# Side-chain changes in a nanobody against a Demequina cysteine-rich secretory protein

A lone tryptophan marked the site, on a helix beside a strand and several loops. The target was a cysteine-rich secretory protein family protein from Demequina, and the binder was a nanobody.

Target sequence: MLRRLAGLVATAALLAGCSSTPPPPDELAQEMFDLANEERVAQGVEPVEWSDCLEEKAADRAEPFIDDPDLEHETLMSSCHEGAKAGENLARSNLSAAEVVEAWMNSAGHRANLLDADFTIGAVTCVLADPGPEGEDSGMRACSFLYEGESPE

Starting nanobody: QVQLQESGGGLVQPGGSLRLSCAASGRTSSDYTDGWFRQAPGKGREFVASIDGIDGSTDYTDSVKGRFTISRDNAKNTMYLQMNNLKPEDTATYYCARLDFGDYENTYGLTIHWGQGTQVTVSS

Predicted structure:
């Protein structure tokens, strides 16, 4: 998949012409989750169910990137469905949910996680990133989308 | 960390031309896309053009097709935006950006890096 984000990013940017800031983190996270599930259904894959357990874990995964633009992190292990397959898509950007999901779909690894039929639960947590000196919203968000399958027997 | 530095903005008459440059330093993953965005006062930031860092494929927003050309000199780690037949509606701060795609086992990252911006003003 060599085509990049350009078409959708242009469209989303035009639609966001009245605002240069993405939605609040909780709304952004829900929007990413919904768009990812729409893409799964469009590709013939069952949507994942939202998991409050994964939501808490996704917060832990996103937090290191609040002040650090380099995406380095610990190896991902399943934590909600013991022994299950696990995957993670991260984004640190000021892009819209639609732009991020399209970028993920145009990246082989991100797309493979997003469309993996073995995943049955998921959740997204986004946090404000690069805050101003007084905690001002810079428009940057750090997001983790966690997926897990079912525990093996 | 990636650092991006734009140059080449300025004041130009309608129908004129400018060439913007974006020099990148620092190291990213092997999978990235570079692009130009612009923001006029009181408006959201909009996509202008992109170029894939590996295969060089390009894309453009409709309003600049046929007038703008994005290119890249890999030896200089620099991308360019040649802007021809400039119109008043092209007036904006132009930002270069890099979408950096990383992977770490079963975790895949997407990070956007921004330059500081360069002003383009098209006025008679």
């Amino acid at each position: 998949m060599l085509r990049r984000l350009a078409g959708l990013v242009a469209t989303a940017a035009l639609l966001a012409g009245c605002s240069s800031t993405p939605p609040p983190p909780d709304e952004l996270a829900q929007e990413m989750f919904d768009l990812a599930n729409e893409e799964r259904v469009a590709q013939g894959v069952e949507p994942v169910e939202w998991s409050d357990c994964l939501e808490e874990k996704a917060a832990d995964r996103a937090e290191p990137f609040i002040d650090d633009p380099d995406l380095e992190h610990e190896t991902l292990m399943s934590s909600c469905h013991e022994g299950a397959k696990a995957g993670e898509n991260l984004a640190r950007s000021n892009l819209s949910a639609a732009e991020v999901v399209e970028a993920w779909m145009n990246s082989a690894g991100h797309r493979a996680n997003l469309l993996d039929a073995d995943f049955t639960i998921g959740a997204v947590t986004c946090v404000l990133a690069d805050p101003g000196p007084e905690g001002e919203d810079s428009g940057m968000r750090a997001c983790s989308f966690l997926y897990e399958g079912e525990s093996p027997e | 960390q990636v650092q991006l530095q734009e140059s080449g903005g300025g004041l130009v008459q309608p129908g004129g031309s400018l060439r913007l440059s974006c020099a990148a330093s620092g190291r990213t993953s092997s999978d990235y896309t570079d692009g130009w965005f612009r923001q006029a006062p009181g408006k959201g930031r909009e996509f202008v053009a992109s170029i894939d860092g590996i295969d060089g494929s390009t894309d453009y927003t409709d309003s600049v097709k046929g007038r703008f050309t994005i290119s890249r000199d890999n030896a200089k780690n620099t991308m360019y935006l040649q802007m021809n037949n400039l119109k008043p509606e092209d007036t904006a701060t132009y930002y270069c950006a890099r979408l950096d795609f990383g992977d770490y086992e079963n975790t895949y990252g997407l990070t956007i890096h921004w330059g500081q911006g360069t002003q383009v003003t098209v006025s008679s």

All structures and binding effects came from computation, and none was measured. Numbering runs sequentially along each chain and follows no antibody scheme.

At the start, the binder's CDR3 paired backbone to backbone with target strand residues E88, L90 and R92, placing binder L110 against that tryptophan, W104. Each variant was made from and compared with the reference, the best design so far, and only improvements were carried forward.

1. Binder changes D52G in CDR2 and N106L in CDR3 came together. D52 had formed a salt bridge with target R4, while N106 had touched target L76 and hydrogen-bonded to A86, E88 and N113. With both changes, the nanobody was predicted to bind worse. No reliable pose emerged, so lost polar contacts were only a possible cause.

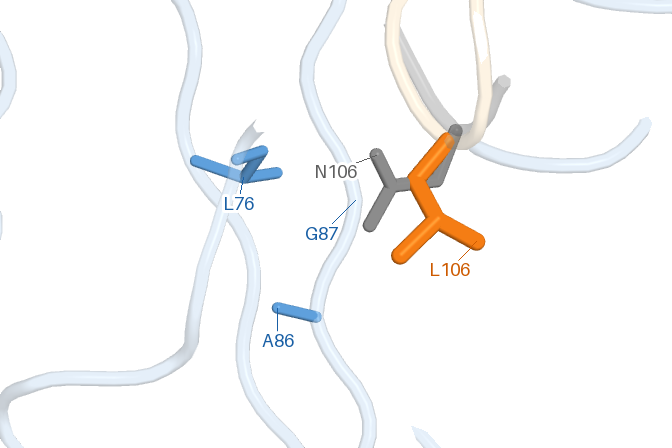
Binder N106L near target L76, A86 and G87, with the old side chain gray, the new one orange and target residues blue. Throughout, dashed lines are the polar contacts of just the one model drawn; a bond that most other predictions lack is treated as absent in the text.

2. F101Y and Y104S altered CDR3 rings that had rested on target S107 and H73, respectively. In silico, affinity stayed about the same. Y101 kept its contact and added a hydrogen bond to the target's A103 backbone, while S104 only grazed H73. A gain may have offset a loss.

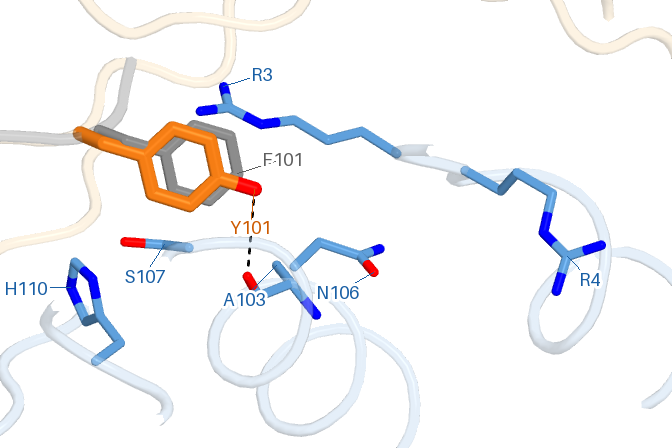
Binder F101Y beside target A103, S107 and H110.

3. L110I and I112V changed the strand-pairing stretch of CDR3, where L110 had lain against target A91 and W104, and I112 against S93 and L95. The computed verdict was strongly destabilizing for binding. The complex could not be modelled with confidence. Branching close to the backbone may have fitted poorly at 110, though neither change was tested alone.

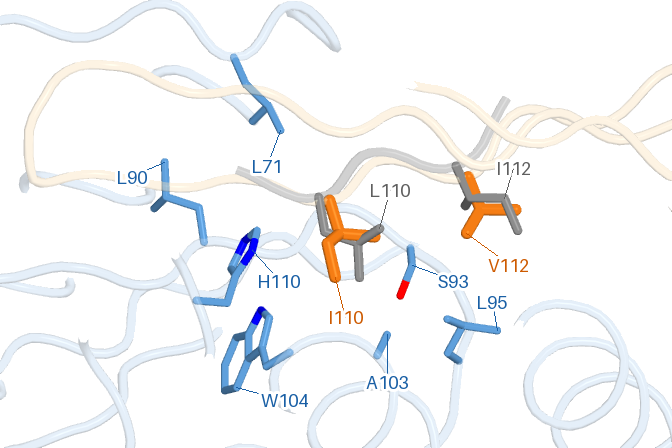
Binder L110I and I112V among target L90, S93, L95 and W104.

4. L110W replaced the same leucine beside target W104, and T111Q replaced a threonine that had brushed target P69, L71 and R92. With this pair, the nanobody was expected to bind far worse. No dependable structure showed why, but the bulky indole may have crowded the paired strands.

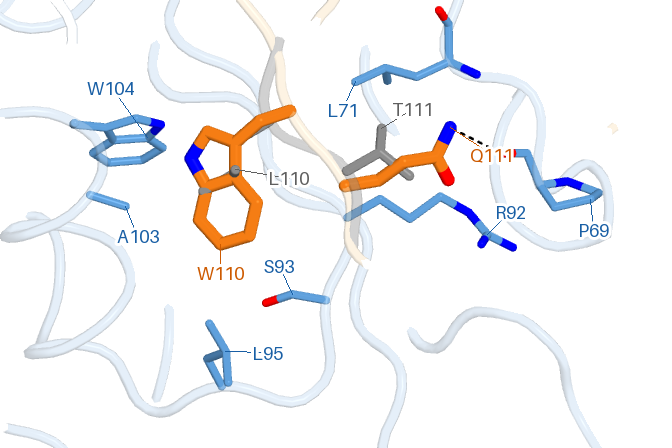
Binder L110W and T111Q near target P69, R92, A103 and W104.

5. L99F and F101L exchanged CDR3 side chains that had touched target L5 and S107, respectively. Modelled affinity fell sharply. The pose was uncertain, leaving the cause open, although the unchanged composition suggested that the placement of each hydrophobic shape mattered.

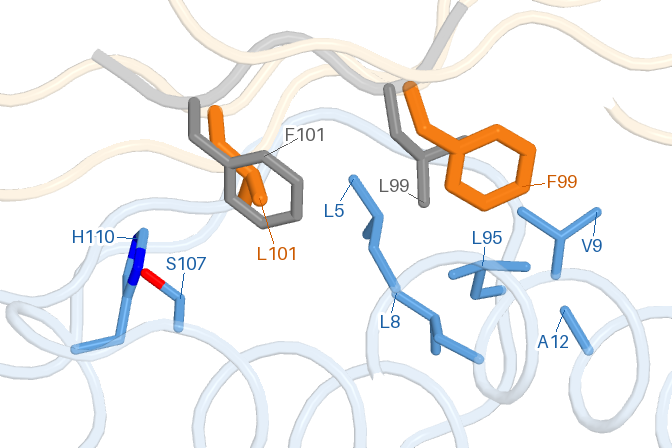
Binder L99F and F101L with target L5, L8, S107 and H110.

6. T33I in CDR1 replaced a hydrogen-bond partner of target R4, and G102Y in CDR3 replaced a glycine that had scarcely reached target H110. The pair was predicted to stabilize binding and became the reference. I33 settled against target R3 and L5, while Y102 only skimmed L90 and H110. Nonpolar packing by isoleucine plausibly helped, but either change could have contributed.

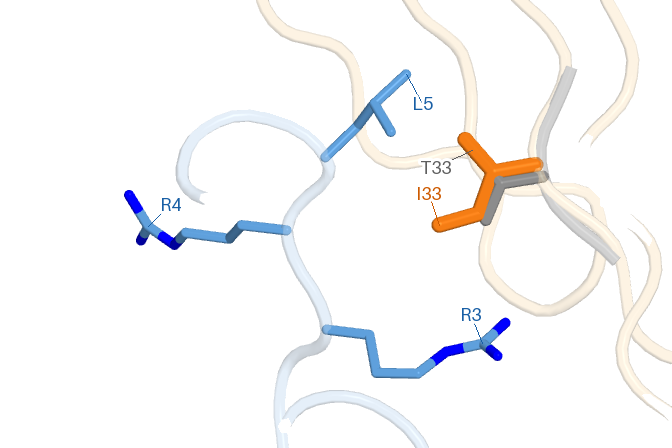
Binder T33I beside target R3, R4 and L5.

7. T111A and I112L changed CDR3 residues that had leaned on the target, T111 on R92 and I112 on S93 and L95. With both, the nanobody was predicted to bind better, and they were kept. L112 preserved the isoleucine's contacts, A111 made little contact, and the pose shifted, shedding some contacts with target R3 and L5. The contacts did not explain the gain.

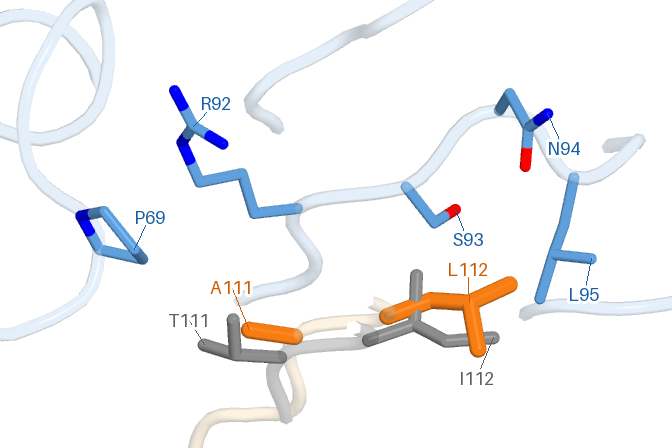
Binder T111A and I112L near target P69, R92, S93 and L95.

8. D59N altered a CDR2 residue with no steady partner, and Y102D replaced a tyrosine that by then hydrogen-bonded to target D70. In silico, affinity was essentially unaltered. D102 lay against target L71, binder Y104 gained contact with target E74, and binder L110 lost contact with target W104. The bond to D70 appeared dispensable.

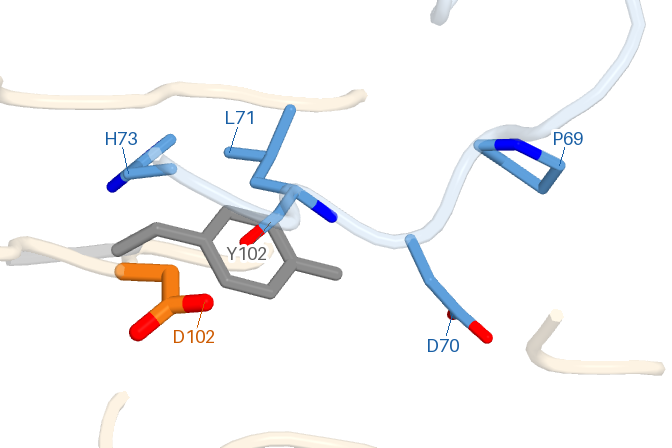
Binder Y102D beside target P69, D70, L71 and H73.

9. S50M in CDR2 enlarged a serine that had grazed target L8. T107W in CDR3 replaced a threonine that had hydrogen-bonded to target R61 and E88. The computed verdict was destabilizing. M50 reached target L8 and A12, and W107 spread over L71, E72, H73, E88 and L90. However, the threonine's hydrogen bonds vanished, as did nearby ones to target T75 and H110, and the added packing apparently could not repay them.

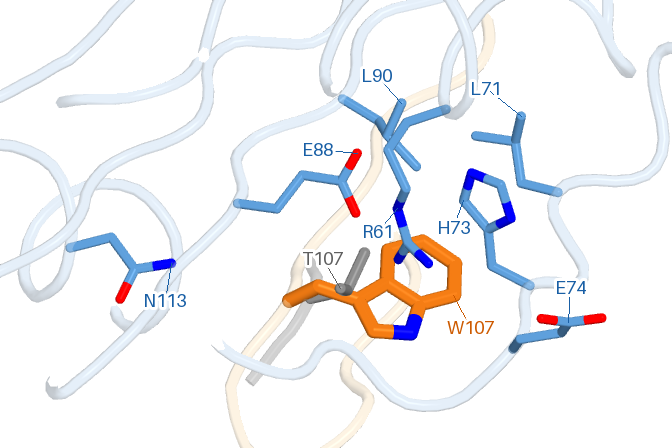
Binder T107W among target R61, L71, H73, E88 and L90.

10. I54S in CDR2 replaced a residue resting on target R4, and Y102G removed the side chain bonded to target D70. With these changes, the nanobody was expected to bind far worse. The pose moved, S54 hydrogen-bonded to target R3, and G102 had no lasting contact. Since aspartate had been tolerated at 102, glycine may have loosened the loop, though I54S could have shared the blame.

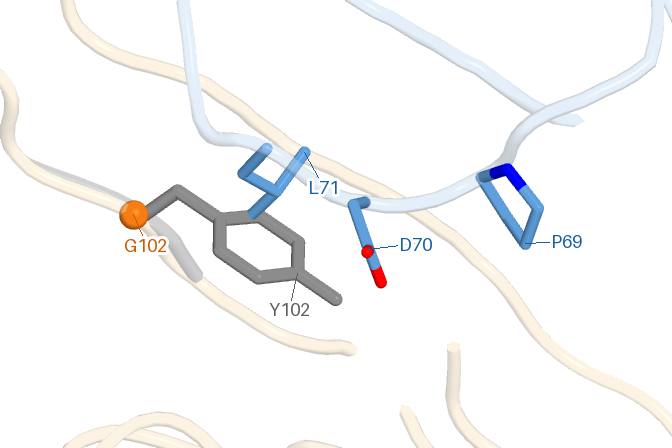
Binder Y102G near target P69, D70 and L71.

11. D52Q and I54E changed two CDR2 neighbors of target R4, the first salt-bridged to it and the second pressed against it. Modelled affinity hardly moved. Q52 only brushed target L2, R3 and R4, and E54 found no stable partner, suggesting that these contacts with the target's N-terminal segment contributed little.

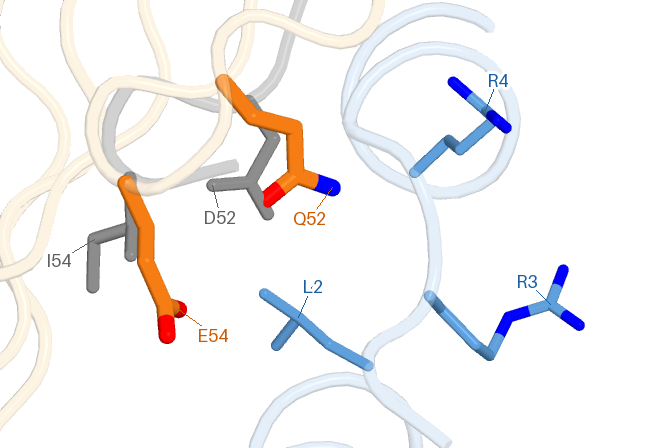
Binder D52Q and I54E beside target L2, R3 and R4.

12. Y32F in CDR1 and A111K in CDR3 replaced residues with only faint contacts, Y32 to target R4 and A111 to target P69 and R92. The pair was computed to stabilize binding and entered the reference. In a shifted pose, F32 merely grazed target R3, while K111 lay along F65 and R92 and hydrogen-bonded to the backbones of F65 and D68. Lysine's amine probably suited the carbonyls at this helix end, although its effect was not isolated.

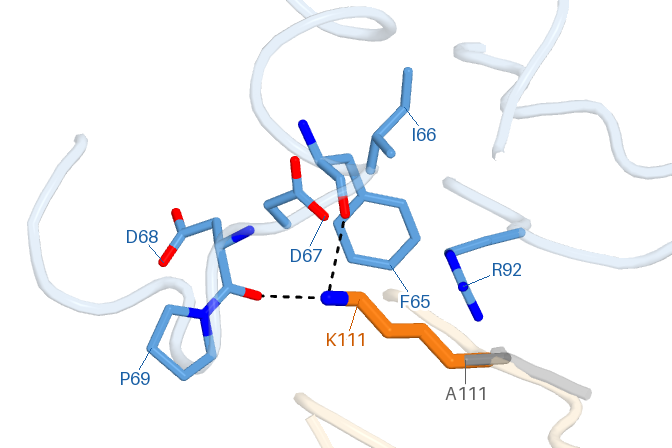
Binder A111K with target F65, I66, D68, P69 and R92.

13. S50L in CDR2 replaced a serine then touching target L5, and Y104A in CDR3 removed a ring lying on target L71 and E74. With both, the nanobody was predicted to bind worse. The pose shifted, L50 met target L5, L8 and V9, and A104 retained only L71. Serine had been tolerated at 104 in an earlier reference, so bulk at 50 was a plausible cause, though the ring may have gained importance since.

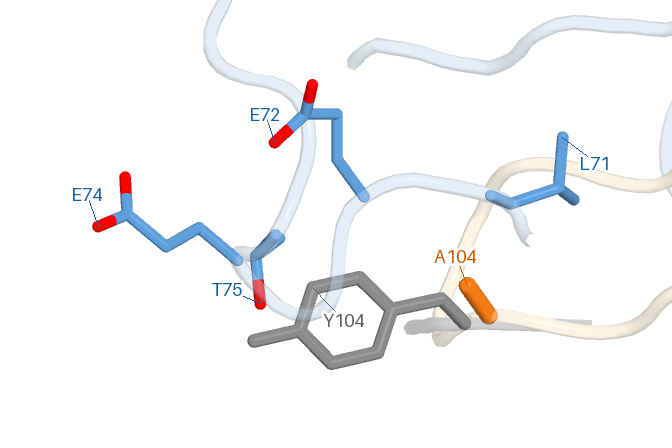
Binder Y104A near target L71, E72, E74 and T75.

14. R27Y in CDR1 replaced an arginine that had touched target P69 and formed a salt bridge with D70. D59E in CDR2 lengthened a residue by then paired with target R4. In silico, affinity remained about level. Y27 rested on P69 and D70, and E59 had no steady contact. Both salt bridges seemed replaceable, perhaps helped by a new one between binder D31 and target R4.

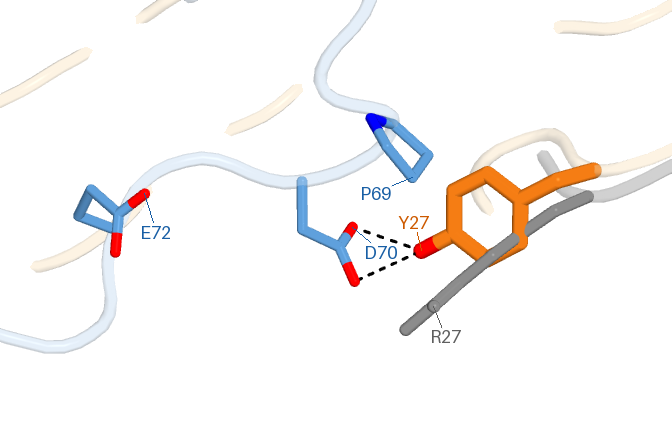
Binder R27Y beside target P69, D70 and E72.

15. Y108V and K111L changed CDR3, where Y108 had covered target helix residues G109, H110 and N113, and K111 had bonded to the target backbone at F65 and D68. The predicted effect was destabilizing. V108 kept the strand pairing but traded target N113 for N89, while L111 touched P69 and R92 without hydrogen bonds. Losing the ring, the amine or both could have been responsible.

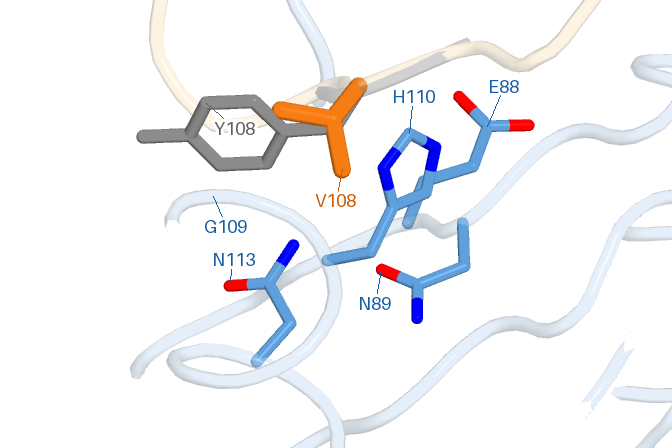
Binder Y108V among target E88, N89, G109, H110 and N113.

16. D103E extended a CDR3 residue that had scarcely met target L71, and K111Y replaced the lysine bonded to target F65 and D68. With this pair, the nanobody was expected to bind worse. E103 made no lasting contact, and Y111 stayed on target R92 but hydrogen-bonded to H73 instead. As with leucine, leaving the helix end was the likely cost.

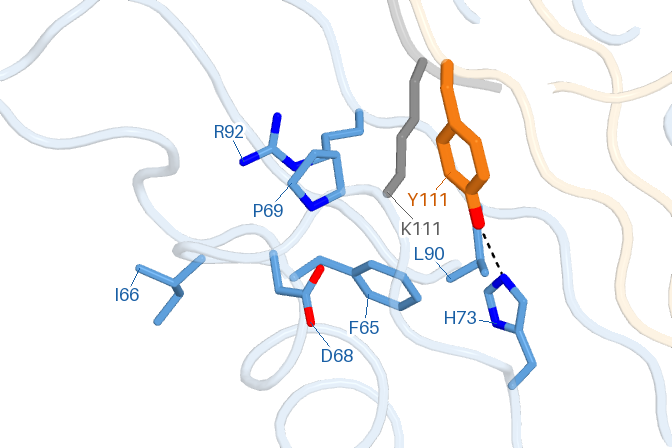
Binder K111Y near target F65, D68, H73 and R92.

17. Y104Q and N106R changed CDR3, where Y104 had lain on target L71 and E74, and N106 had nestled against target L76 and A86, bonding to both backbones. Modelled affinity dropped. Q104 made only glancing contacts, and R106 kept bonds to target A86, E88 and N113 but lost the L76 bond and the close packing. Together with variant 1, this suggested that compact asparagine fitted best, though neither variant isolated it.

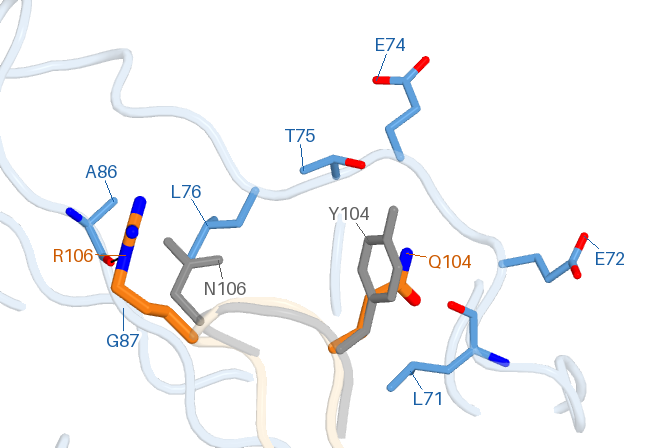
Binder Y104Q and N106R with target L71, E74, L76 and A86.

18. R27K changed the CDR1 partner of target P69 and D70, and L110A trimmed the CDR3 leucine seated among target A91, A103, W104 and H110. The computed verdict was strongly destabilizing. K27 touched D70 without a salt bridge, and A110 kept its backbone bonds but lost all its packing. Because position 27 had tolerated tyrosine, the emptied pocket was the likelier cause.

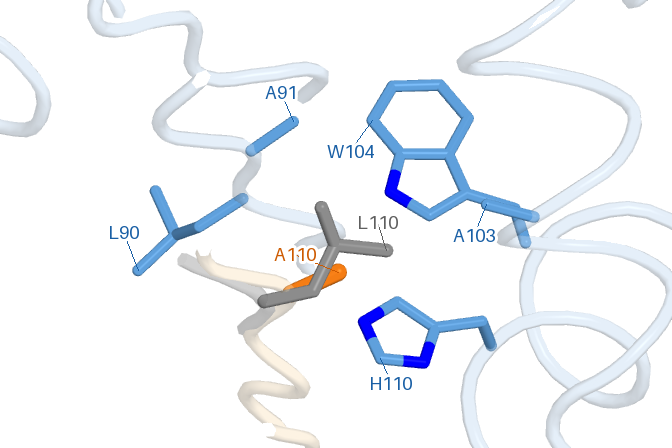
Binder L110A among target L90, A91, A103, W104 and H110.

The best design was variant 12, which carried Y32F, T33I, G102Y, T111K and I112L relative to the start. It was predicted to bind far better than the starting nanobody, with a confidently modelled interface.

Final nanobody: QVQLQESGGGLVQPGGSLRLSCAASGRTSSDFIDGWFRQAPGKGREFVASIDGIDGSTDYTDSVKGRFTISRDNAKNTMYLQMNNLKPEDTATYYCARLDFYDYENTYGLKLHWGQGTQVTVSS

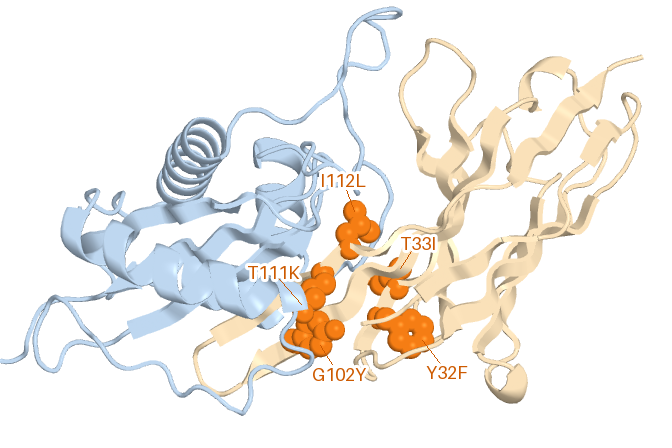
The final complex, with the target pale blue, the binder pale orange and side chains that differ from the start as orange spheres.

The predictions favored a binder whose CDR3 residues 106 to 112 ran along the target strand from A86 to R92. They preferred leucine at binder 110, against target W104, and lysine at 111, reaching the target backbone at F65 and D68. Small hydrogen-bonding residues suited binder 106 and 107, tyrosine suited 108, and leucine suited 112. Nonpolar isoleucine at 33 and a residue larger than glycine at 102 also accompanied better predicted binding, whereas salt bridges from binder 27, 52 and 59 appeared optional.

Because changes always came in pairs, these preferences remained inferences. The predictions argued against bulky residues at binder 50 and 107, against giving up the hydrogen bonds of 106 and 111 and, most strongly, against shrinking, enlarging or reshaping the leucine at 110.